Engineer: What surface does this minibinder cover on its target, a Sigma-70 family RNA polymerase sigma factor from Myxococcota?

Target: MSEARDEELFAAWHRGDAEAGRALFRRHYDGIARFFRNKVGDDWPELCQRTFLACVEAAPTFRGEGSFRSFLFGIAYRQLRRHFEARARDRIDFGSRSVHDLDPNASVLLAAHEQQQLLLAALRRIPFELQVVLELFYWEDMRAQDCAEILEIPIGTAKSRLRRAREQLEQALSELDGSSDVLHDTRTRLDDWALQLRAQLGR

Starting binder: MSEVEQKMKEAHELLIDAVVGKMNEDELKKLYTEYLVVIKEARKLGEEEVIEAAKRRVRMFLWMEENFSPSVVELLQKLQEELQ

Predicted structure:
Amino acid sequence: MSEARDEELFAAWHRGDAEAGRALFRRHYDGIARFFRNKVGDDWPELCQRTFLACVEAAPTFRGEGSFRSFLFGIAYRQLRRHFEARARDRIDFGSRSVHDLDPNASVLLAAHEQQQLLLAALRRIPFELQVVLELFYWEDMRAQDCAEILEIPIGTAKSRLRRAREQLEQALSELDGSSDVLHDTRTRLDDWALQLRAQLGR
Amino acid sequence: MSEVEQKMKEAHELLIDAVVGKMNEDELKKLYTEYLVVIKEARKLGEEEVIEAAKRRVRMFLWMEENFSPSVVELLQKLQEELQ
Repeated sequence: MSEARDEELFAAWHRGDAEAGRALFRRHYDGIARFFRNKVGDDWPELCQRTFLACVEAAPTFRGEGSFRSFLFGIAYRQLRRHFEARARDRIDFGSRSVHDLDPNASVLLAAHEQQQLLLAALRRIPFELQVVLELFYWEDMRAQDCAEILEIPIGTAKSRLRRAREQLEQALSELDGSSDVLHDTRTRLDDWALQLRAQLGR
Repeated sequence: MSEVEQKMKEAHELLIDAVVGKMNEDELKKLYTEYLVVIKEARKLGEEEVIEAAKRRVRMFLWMEENFSPSVVELLQKLQEELQ
């Protein structure tokens, strides 16, 4: 079976090949679902559908700058922000508010192990913008440049957010589990944890 | 926005509810009937872009059909056929 690149599938879809569109959307479904499930409650399936619908409507304007994944996750990020803004009485400072602050009951991801549950809980307690950049970089295996494109920020800002996000995640983990050696392993093996969580939670 | 465009947009919002599992069998049958009325009206008015947009939306949902119930998949397949 040939594994065509996203760019090839998109070009074929643009020319009218419906099966290329199907392949492209099915390829990315799990990543988009994972992106929403750790941040919103029962609304995550609706946000997934709205993201792919918006992609269908926006596809004619995508000029191939950046990757298709960055384009798609950019849409998902905007849908996620819109979701929280629609529920708020006041403007949200996504640089200071966490998902836990915005919706304390919004967790649909379950982890098989206590260490993974602590990681998920800690992620929701750091500022929203920092959680998003960590998940894009580690869970979706995106480059810092892709994160910058998705978040519509300078690449230097994306890199500084990644540094701050790792530091604040470590701090949040310490506050949730101060009596465990998990913190030392997490700090030195964040990449391994993200890989394990991706394999277990989202496929 | 034309009146039939607005009606189709409203029907589409209900279709989103259907695909995410918020509708029972009777609600799905009612949605199908309501969607057909809007399709027929759009055709009589010559609103070709309304029909083409509906085709794209239903096709997109069917690409991810493994995530939906058999009843919802059946609804989508019927709508796709009616939209042709």

Analyst: A helical face, where target Trp13, Phe25, Tyr29, Phe52, Leu53 and Val56 offer hydrophobic surface alongside polar Gln49 and charged Arg26, Glu46, Arg50 and Glu57. The binder covers it mainly with helices 1 and 3. All structures and binding outcomes here are computational predictions, not assay results. Each variant mutates the template, meaning the best binder so far, and is compared with it.

Engineer: Evaluate Arg56Leu/Trp63Phe/Glu66Asp: better binder, worse or equivalent?

Analyst: Worse, as predicted. In the template's helix 3, Arg56 touches target Val56, Trp63 lies against target Trp13, Ala18, Gly21, Arg22 and Phe25, and Glu66 pairs with target Arg26. The variant cannot be placed reliably, and no single mutation can be blamed.

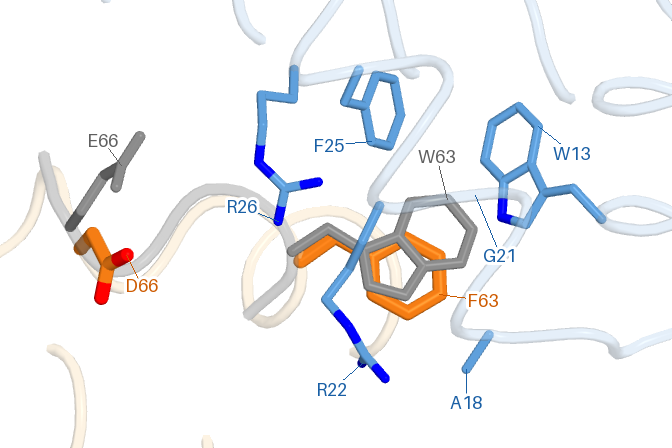
Trp63Phe and Glu66Asp near target Trp13, Phe25 and Arg26, with old side chains gray, new ones orange and target residues blue. Each close-up shows one of several predicted models, with close polar atoms joined by dashes; the discussion ignores those that don't recur across predictions.

Engineer: Does Asn67Lys make the binder stick better?

Analyst: Yes, predicted binding improves, and this becomes the template. Either helix 3 residue rests on target Tyr29, but lysine's longer chain may cover the ring better. Binder Met64 also gains contact with target Phe25 and Arg26.

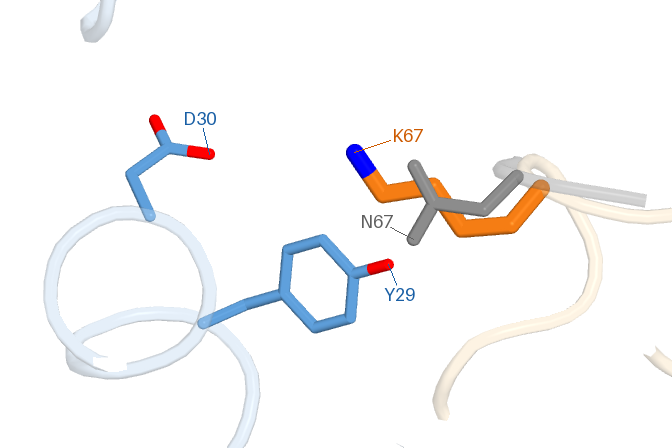
Asn67Lys beside target Tyr29 and Asp30.

Engineer: Does the Ile16Val variant lose affinity?

Analyst: Yes, predicted affinity falls sharply. Ile16, on binder helix 1, lies against target Arg50 and Leu53. Valine is one carbon smaller, but with no dependable bound structure, the cause is uncertain.

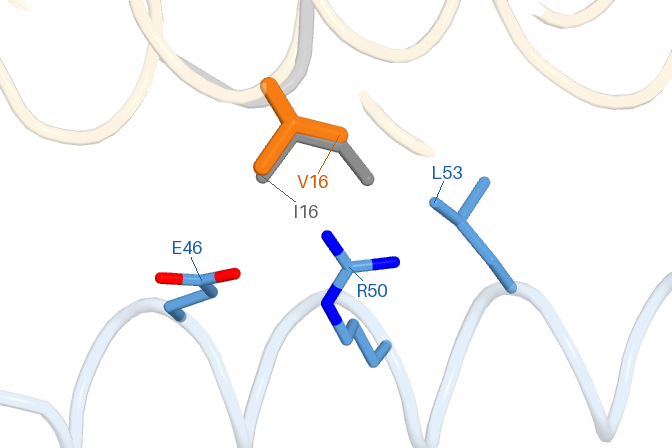
Ile16Val laid onto the template's pose, near target Glu46, Arg50 and Leu53.

Engineer: What's Arg57Val likely to do to binding?

Analyst: It is expected to enhance it greatly, and joins the template. This helix 3 position gives up a salt bridge to target Glu57 but stays against target Leu53, which may prefer a compact hydrophobic neighbor. Binder His12 gains contact with that leucine as binder Phe61 loses it, and binder Arg56 eases off target Val56.

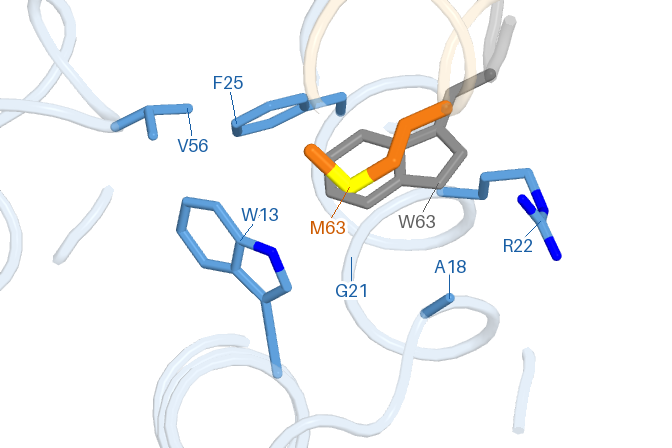
Trp63Met near target Trp13, Arg22 and Phe25.

Engineer: Before going further, take Trp63Met, which precedes Arg57Val and is made on the template carrying only Asn67Lys. Better, worse or equivalent?

Analyst: Far worse, by prediction, so it is not carried forward. Binder Trp63 spreads its rings between target Trp13 and Phe25 and has a backbone hydrogen bond with target Arg26. Flexible methionine probably cannot fill that space, and the variant has no reliable placement. The template from here carries Asn67Lys and Arg57Val.

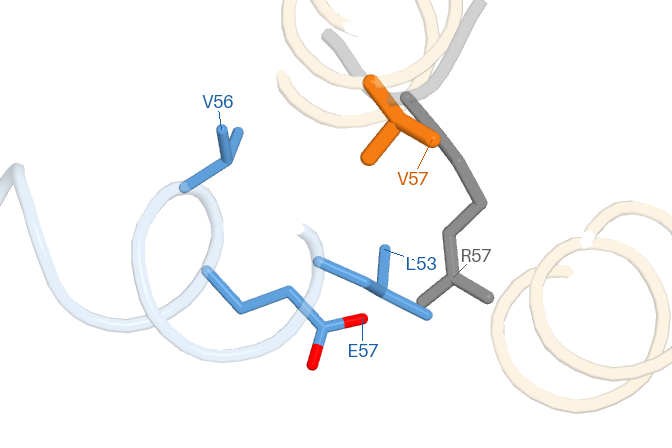
Arg57Val near target Leu53, Val56 and Glu57.

Engineer: Does Val19Thr improve binding?

Analyst: No, modelled binding worsens. On helix 1, packing against target Gln49 becomes a hydrogen bond, and binder Ile16 loses contact with target Glu46. The bond may not repay the cost of taking a hydroxyl out of water.

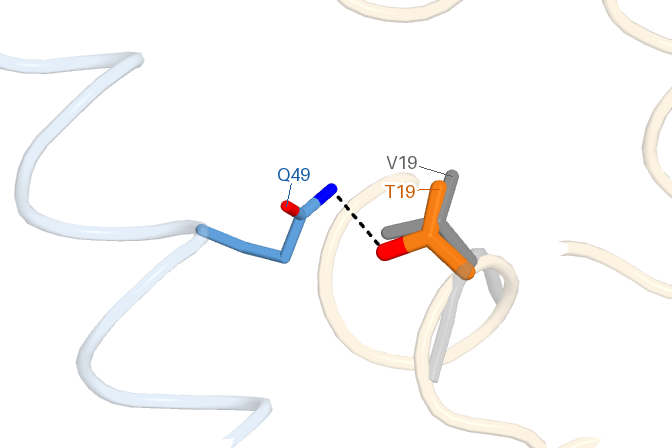
Val19Thr beside target Gln49.

Engineer: Does His12Ser/Ile16Val/Glu66Asp lose affinity?

Analyst: No, predicted affinity is roughly preserved, and the template stays. Binder Ser12 only grazes target Leu53 and Val16 no longer reaches it, but binder Asp66 keeps the salt bridge to target Arg26, and binder Val20 gains target Gln49. Valine at binder position 16 is tolerated in this setting.

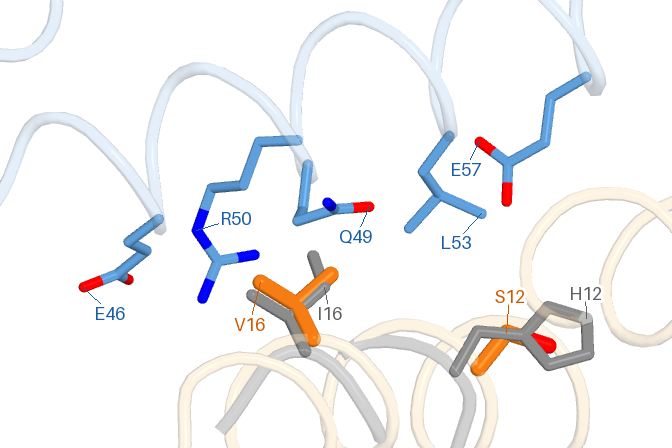
Ile16Val and His12Ser near target Gln49, Arg50 and Leu53.

Engineer: What's Ile16Val/Lys44Glu/Arg59Gln likely to do?

Analyst: Enhance predicted binding, and all three enter the template. Binder Val16 keeps target Gln49 and Arg50 while releasing Glu46 and Leu53. Nearby, binder Asp17 gains a salt bridge to target Arg50, and binder Val20 picks up target Glu46 and Gln49. Binder position 44, on helix 2, has no lasting contact either way, and Gln59 only brushes target Ala18, where arginine rests in the previous template. No mutation earns the credit alone.

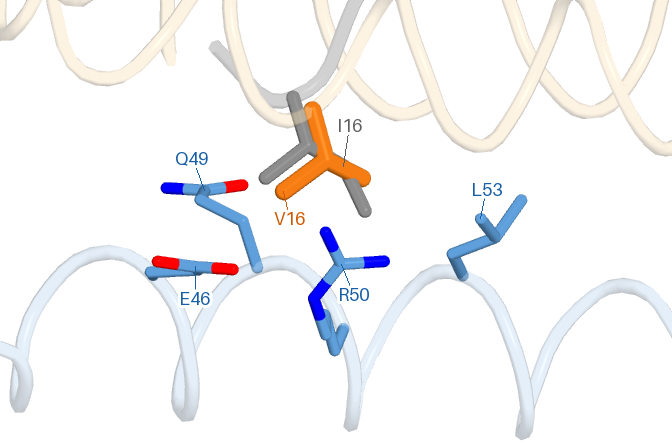
Ile16Val near target Glu46, Gln49, Arg50 and Leu53.

Engineer: Evaluate Gln59Phe/Met64Glu/Glu66Lys.

Analyst: A far worse binder, by prediction. Binder Phe59 gains target Ala18, Glu19 and Arg22, but position 64 trades target Phe25, Tyr29 and Phe52 for a hydrogen bond to Gln49. Binder Lys66 loses the bridge to target Arg26. A carboxylate probably suits the aromatic patch poorly, and lysine cannot pair with arginine.

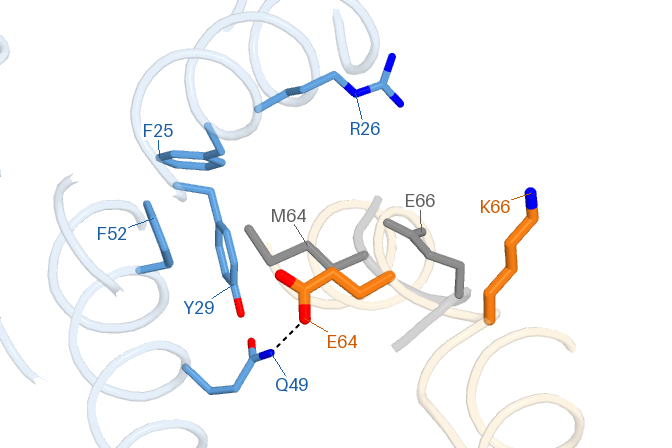
Met64Glu and Glu66Lys near target Phe25, Arg26, Tyr29 and Gln49.

Engineer: Does Val19Thr/Val20Trp/Met60Trp stick better?

Analyst: No, computed binding is much worse. Binder Thr19 and Trp20 hydrogen-bond to target Gln49, and binder Trp60 retains methionine's target partners, Phe25, Phe52, Leu53 and Val56. However, binder Trp63 and Glu66 lose their bonds to target Arg26, and binder Met64 leaves target Tyr29. The added bulk may displace helix 3.

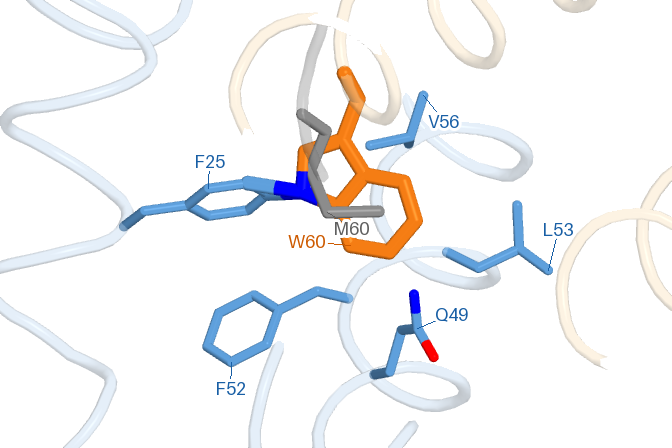
Met60Trp among target Phe25, Gln49, Phe52, Leu53 and Val56.

Engineer: Does Phe61Tyr/Trp63Asp/Pro70Asp lose affinity?

Analyst: Yes, a large loss is predicted, with no trustworthy bound arrangement. In the template, Phe61 touches target Gln49, while Pro70, on helix 4, has no persistent contact. Replacing the binder's broad Trp63 with a small acid is the likeliest cause, though it is not isolated here.

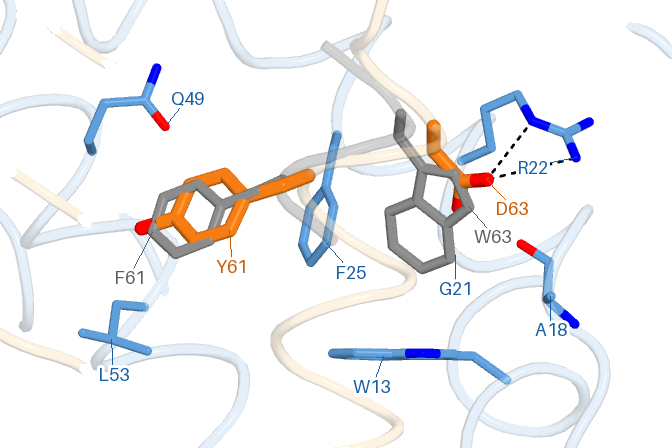
Trp63Asp and Phe61Tyr near target Trp13, Phe25 and Gln49.

Engineer: What's His12Val likely to do?

Analyst: Diminish predicted binding. Both helix 1 residues touch target Leu53, but binder Asp17 loses its bridge to target Arg50. The local contact does not explain the decline.

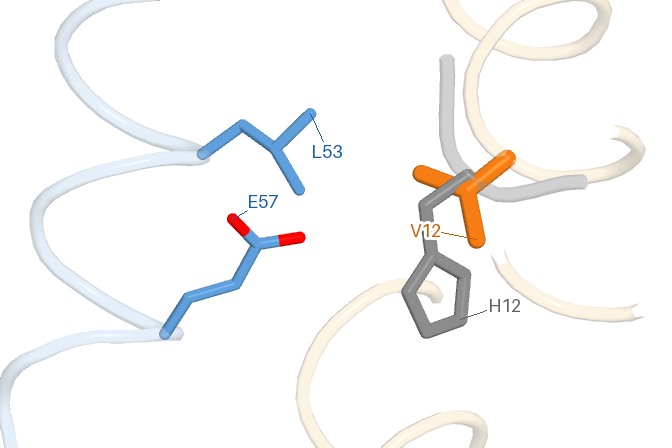
His12Val beside target Leu53 and Glu57.

Engineer: Is Lys67His better, worse or equivalent?

Analyst: About equivalent, as modelled, so lysine stays. Histidine also leans on target Tyr29, and its ring may cover that surface about as well as lysine's chain.

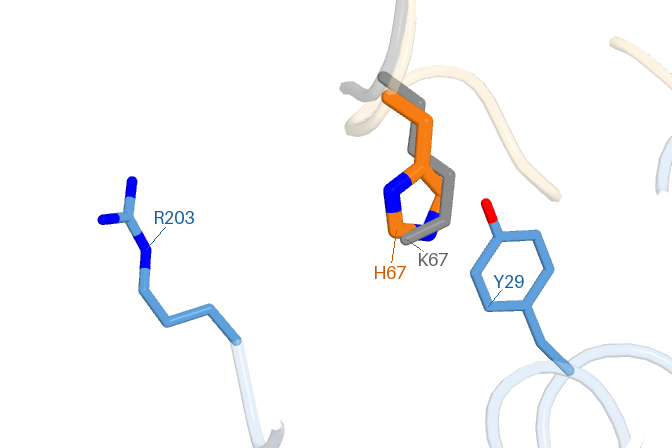
Lys67His near target Tyr29 and Arg203.

Engineer: Does Lys9Arg/Val16Leu/Trp63Asp tighten binding?

Analyst: No, predicted binding is far weaker, and the variant's placement is uncertain. In the template, Lys9 hardly reaches target Glu57, and Val16 sits against target Gln49 and Arg50. Losing binder Trp63 is again suspect, although the other mutations may contribute.

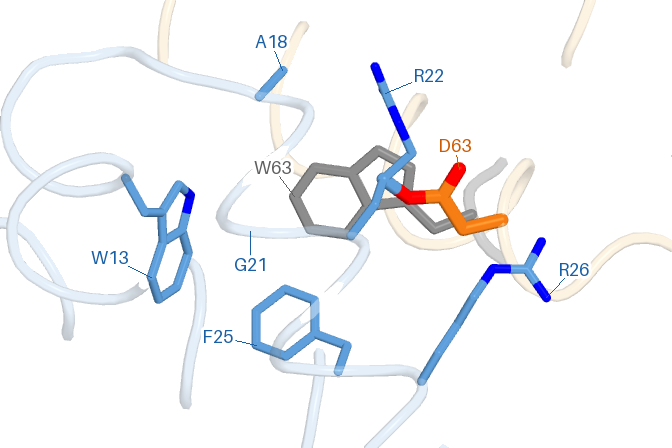
Trp63Asp near target Trp13, Arg22, Phe25 and Arg26.

Engineer: Does Gln59Arg/Phe61Tyr/Trp63Asp lose affinity?

Analyst: Yes, computed affinity drops steeply. Binder Arg59 only skims the target, and Tyr61 stays on target Gln49. Binder Asp63 hydrogen-bonds to target Trp13 and keeps Gly21 and Arg22, but loses Ala18, Phe25 and Arg26. A polar bond apparently cannot replace broad ring packing. Binder Asp17 and Met64 also lose target Arg50 and Tyr29, respectively.

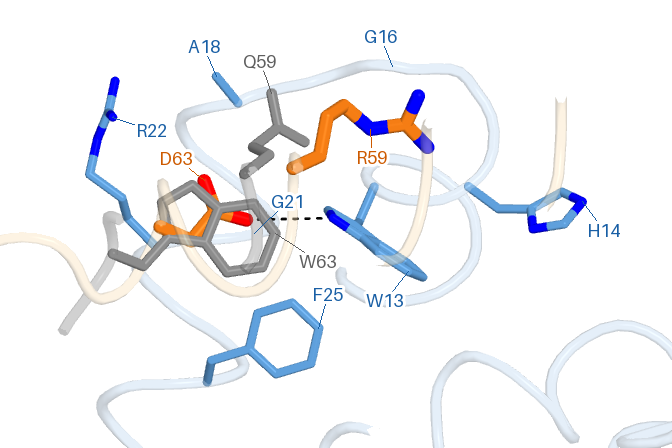
Trp63Asp and Gln59Arg near target Trp13, His14, Arg22 and Phe25.

Engineer: What's Arg56Tyr likely to do?

Analyst: It is expected to diminish binding. This helix 3 position goes from grazing target Val56 and Pro60 to resting on target Trp13, which also gains a hydrogen bond with binder Gln59. Binder Met60 loses target Leu53, which may outweigh those gains.

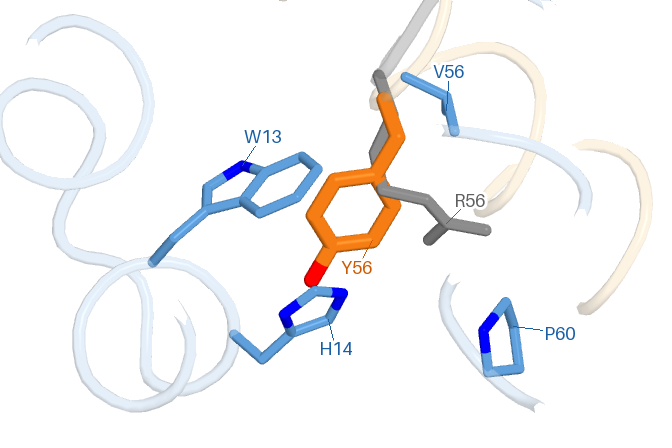
Arg56Tyr near target Trp13, His14, Val56 and Pro60.

Engineer: Evaluate Lys22Thr/Glu66Gly/Phe68Asn.

Analyst: Far worse in predicted binding. Binder loop positions 22 and 68 lose a salt bridge to target Glu46 and packing against target Gln49, respectively. Binder Gly66 loses the bridge to target Arg26 and may loosen helix 3. Their separate costs are unknown.

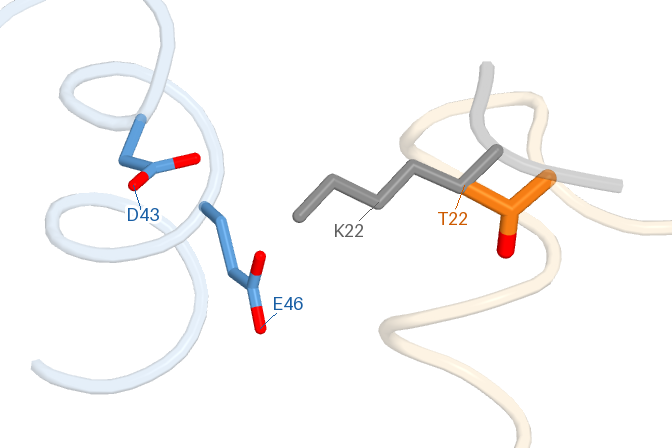
Lys22Thr near target Asp43 and Glu46.

Engineer: Which design ranks best overall?

Analyst: The template carrying Ile16Val/Lys44Glu/Arg57Val/Arg59Gln/Asn67Lys. It is predicted to bind far better than the start, with a confidently modelled interface.

Its sequence: MSEVEQKMKEAHELLVDAVVGKMNEDELKKLYTEYLVVIKEARELGEEEVIEAAKRVVQMFLWMEEKFSPSVVELLQKLQEELQ

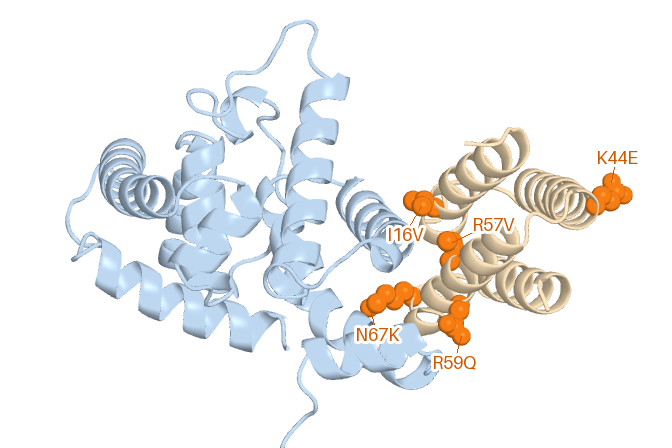
The final complex, with the target pale blue, the binder pale orange and side chains that differ from the start as orange spheres.

Engineer: What does this target want from a binder?

Analyst: On binder helix 3, the predictions favor tryptophan at 63, compact valine at 57 against target Leu53, and lysine or histidine at 67 against target Tyr29. On helix 1, they favor His12 and nonpolar Val19, while valine at 16 depends on its setting.

Combined mutations suggest, less directly, keeping binder Met60 and Met64 on the aromatic patch. Around it, the modelled interface matches charges: binder Glu13 and Asp17 with target Arg50, binder Lys22 with target Glu46, and an acid at binder 66 with target Arg26.

The predictions disfavor shrinking binder Trp63 or placing tyrosine at 56, along with combinations that put charge or extra bulk on the hydrophobic patch or strip away the surrounding salt bridges.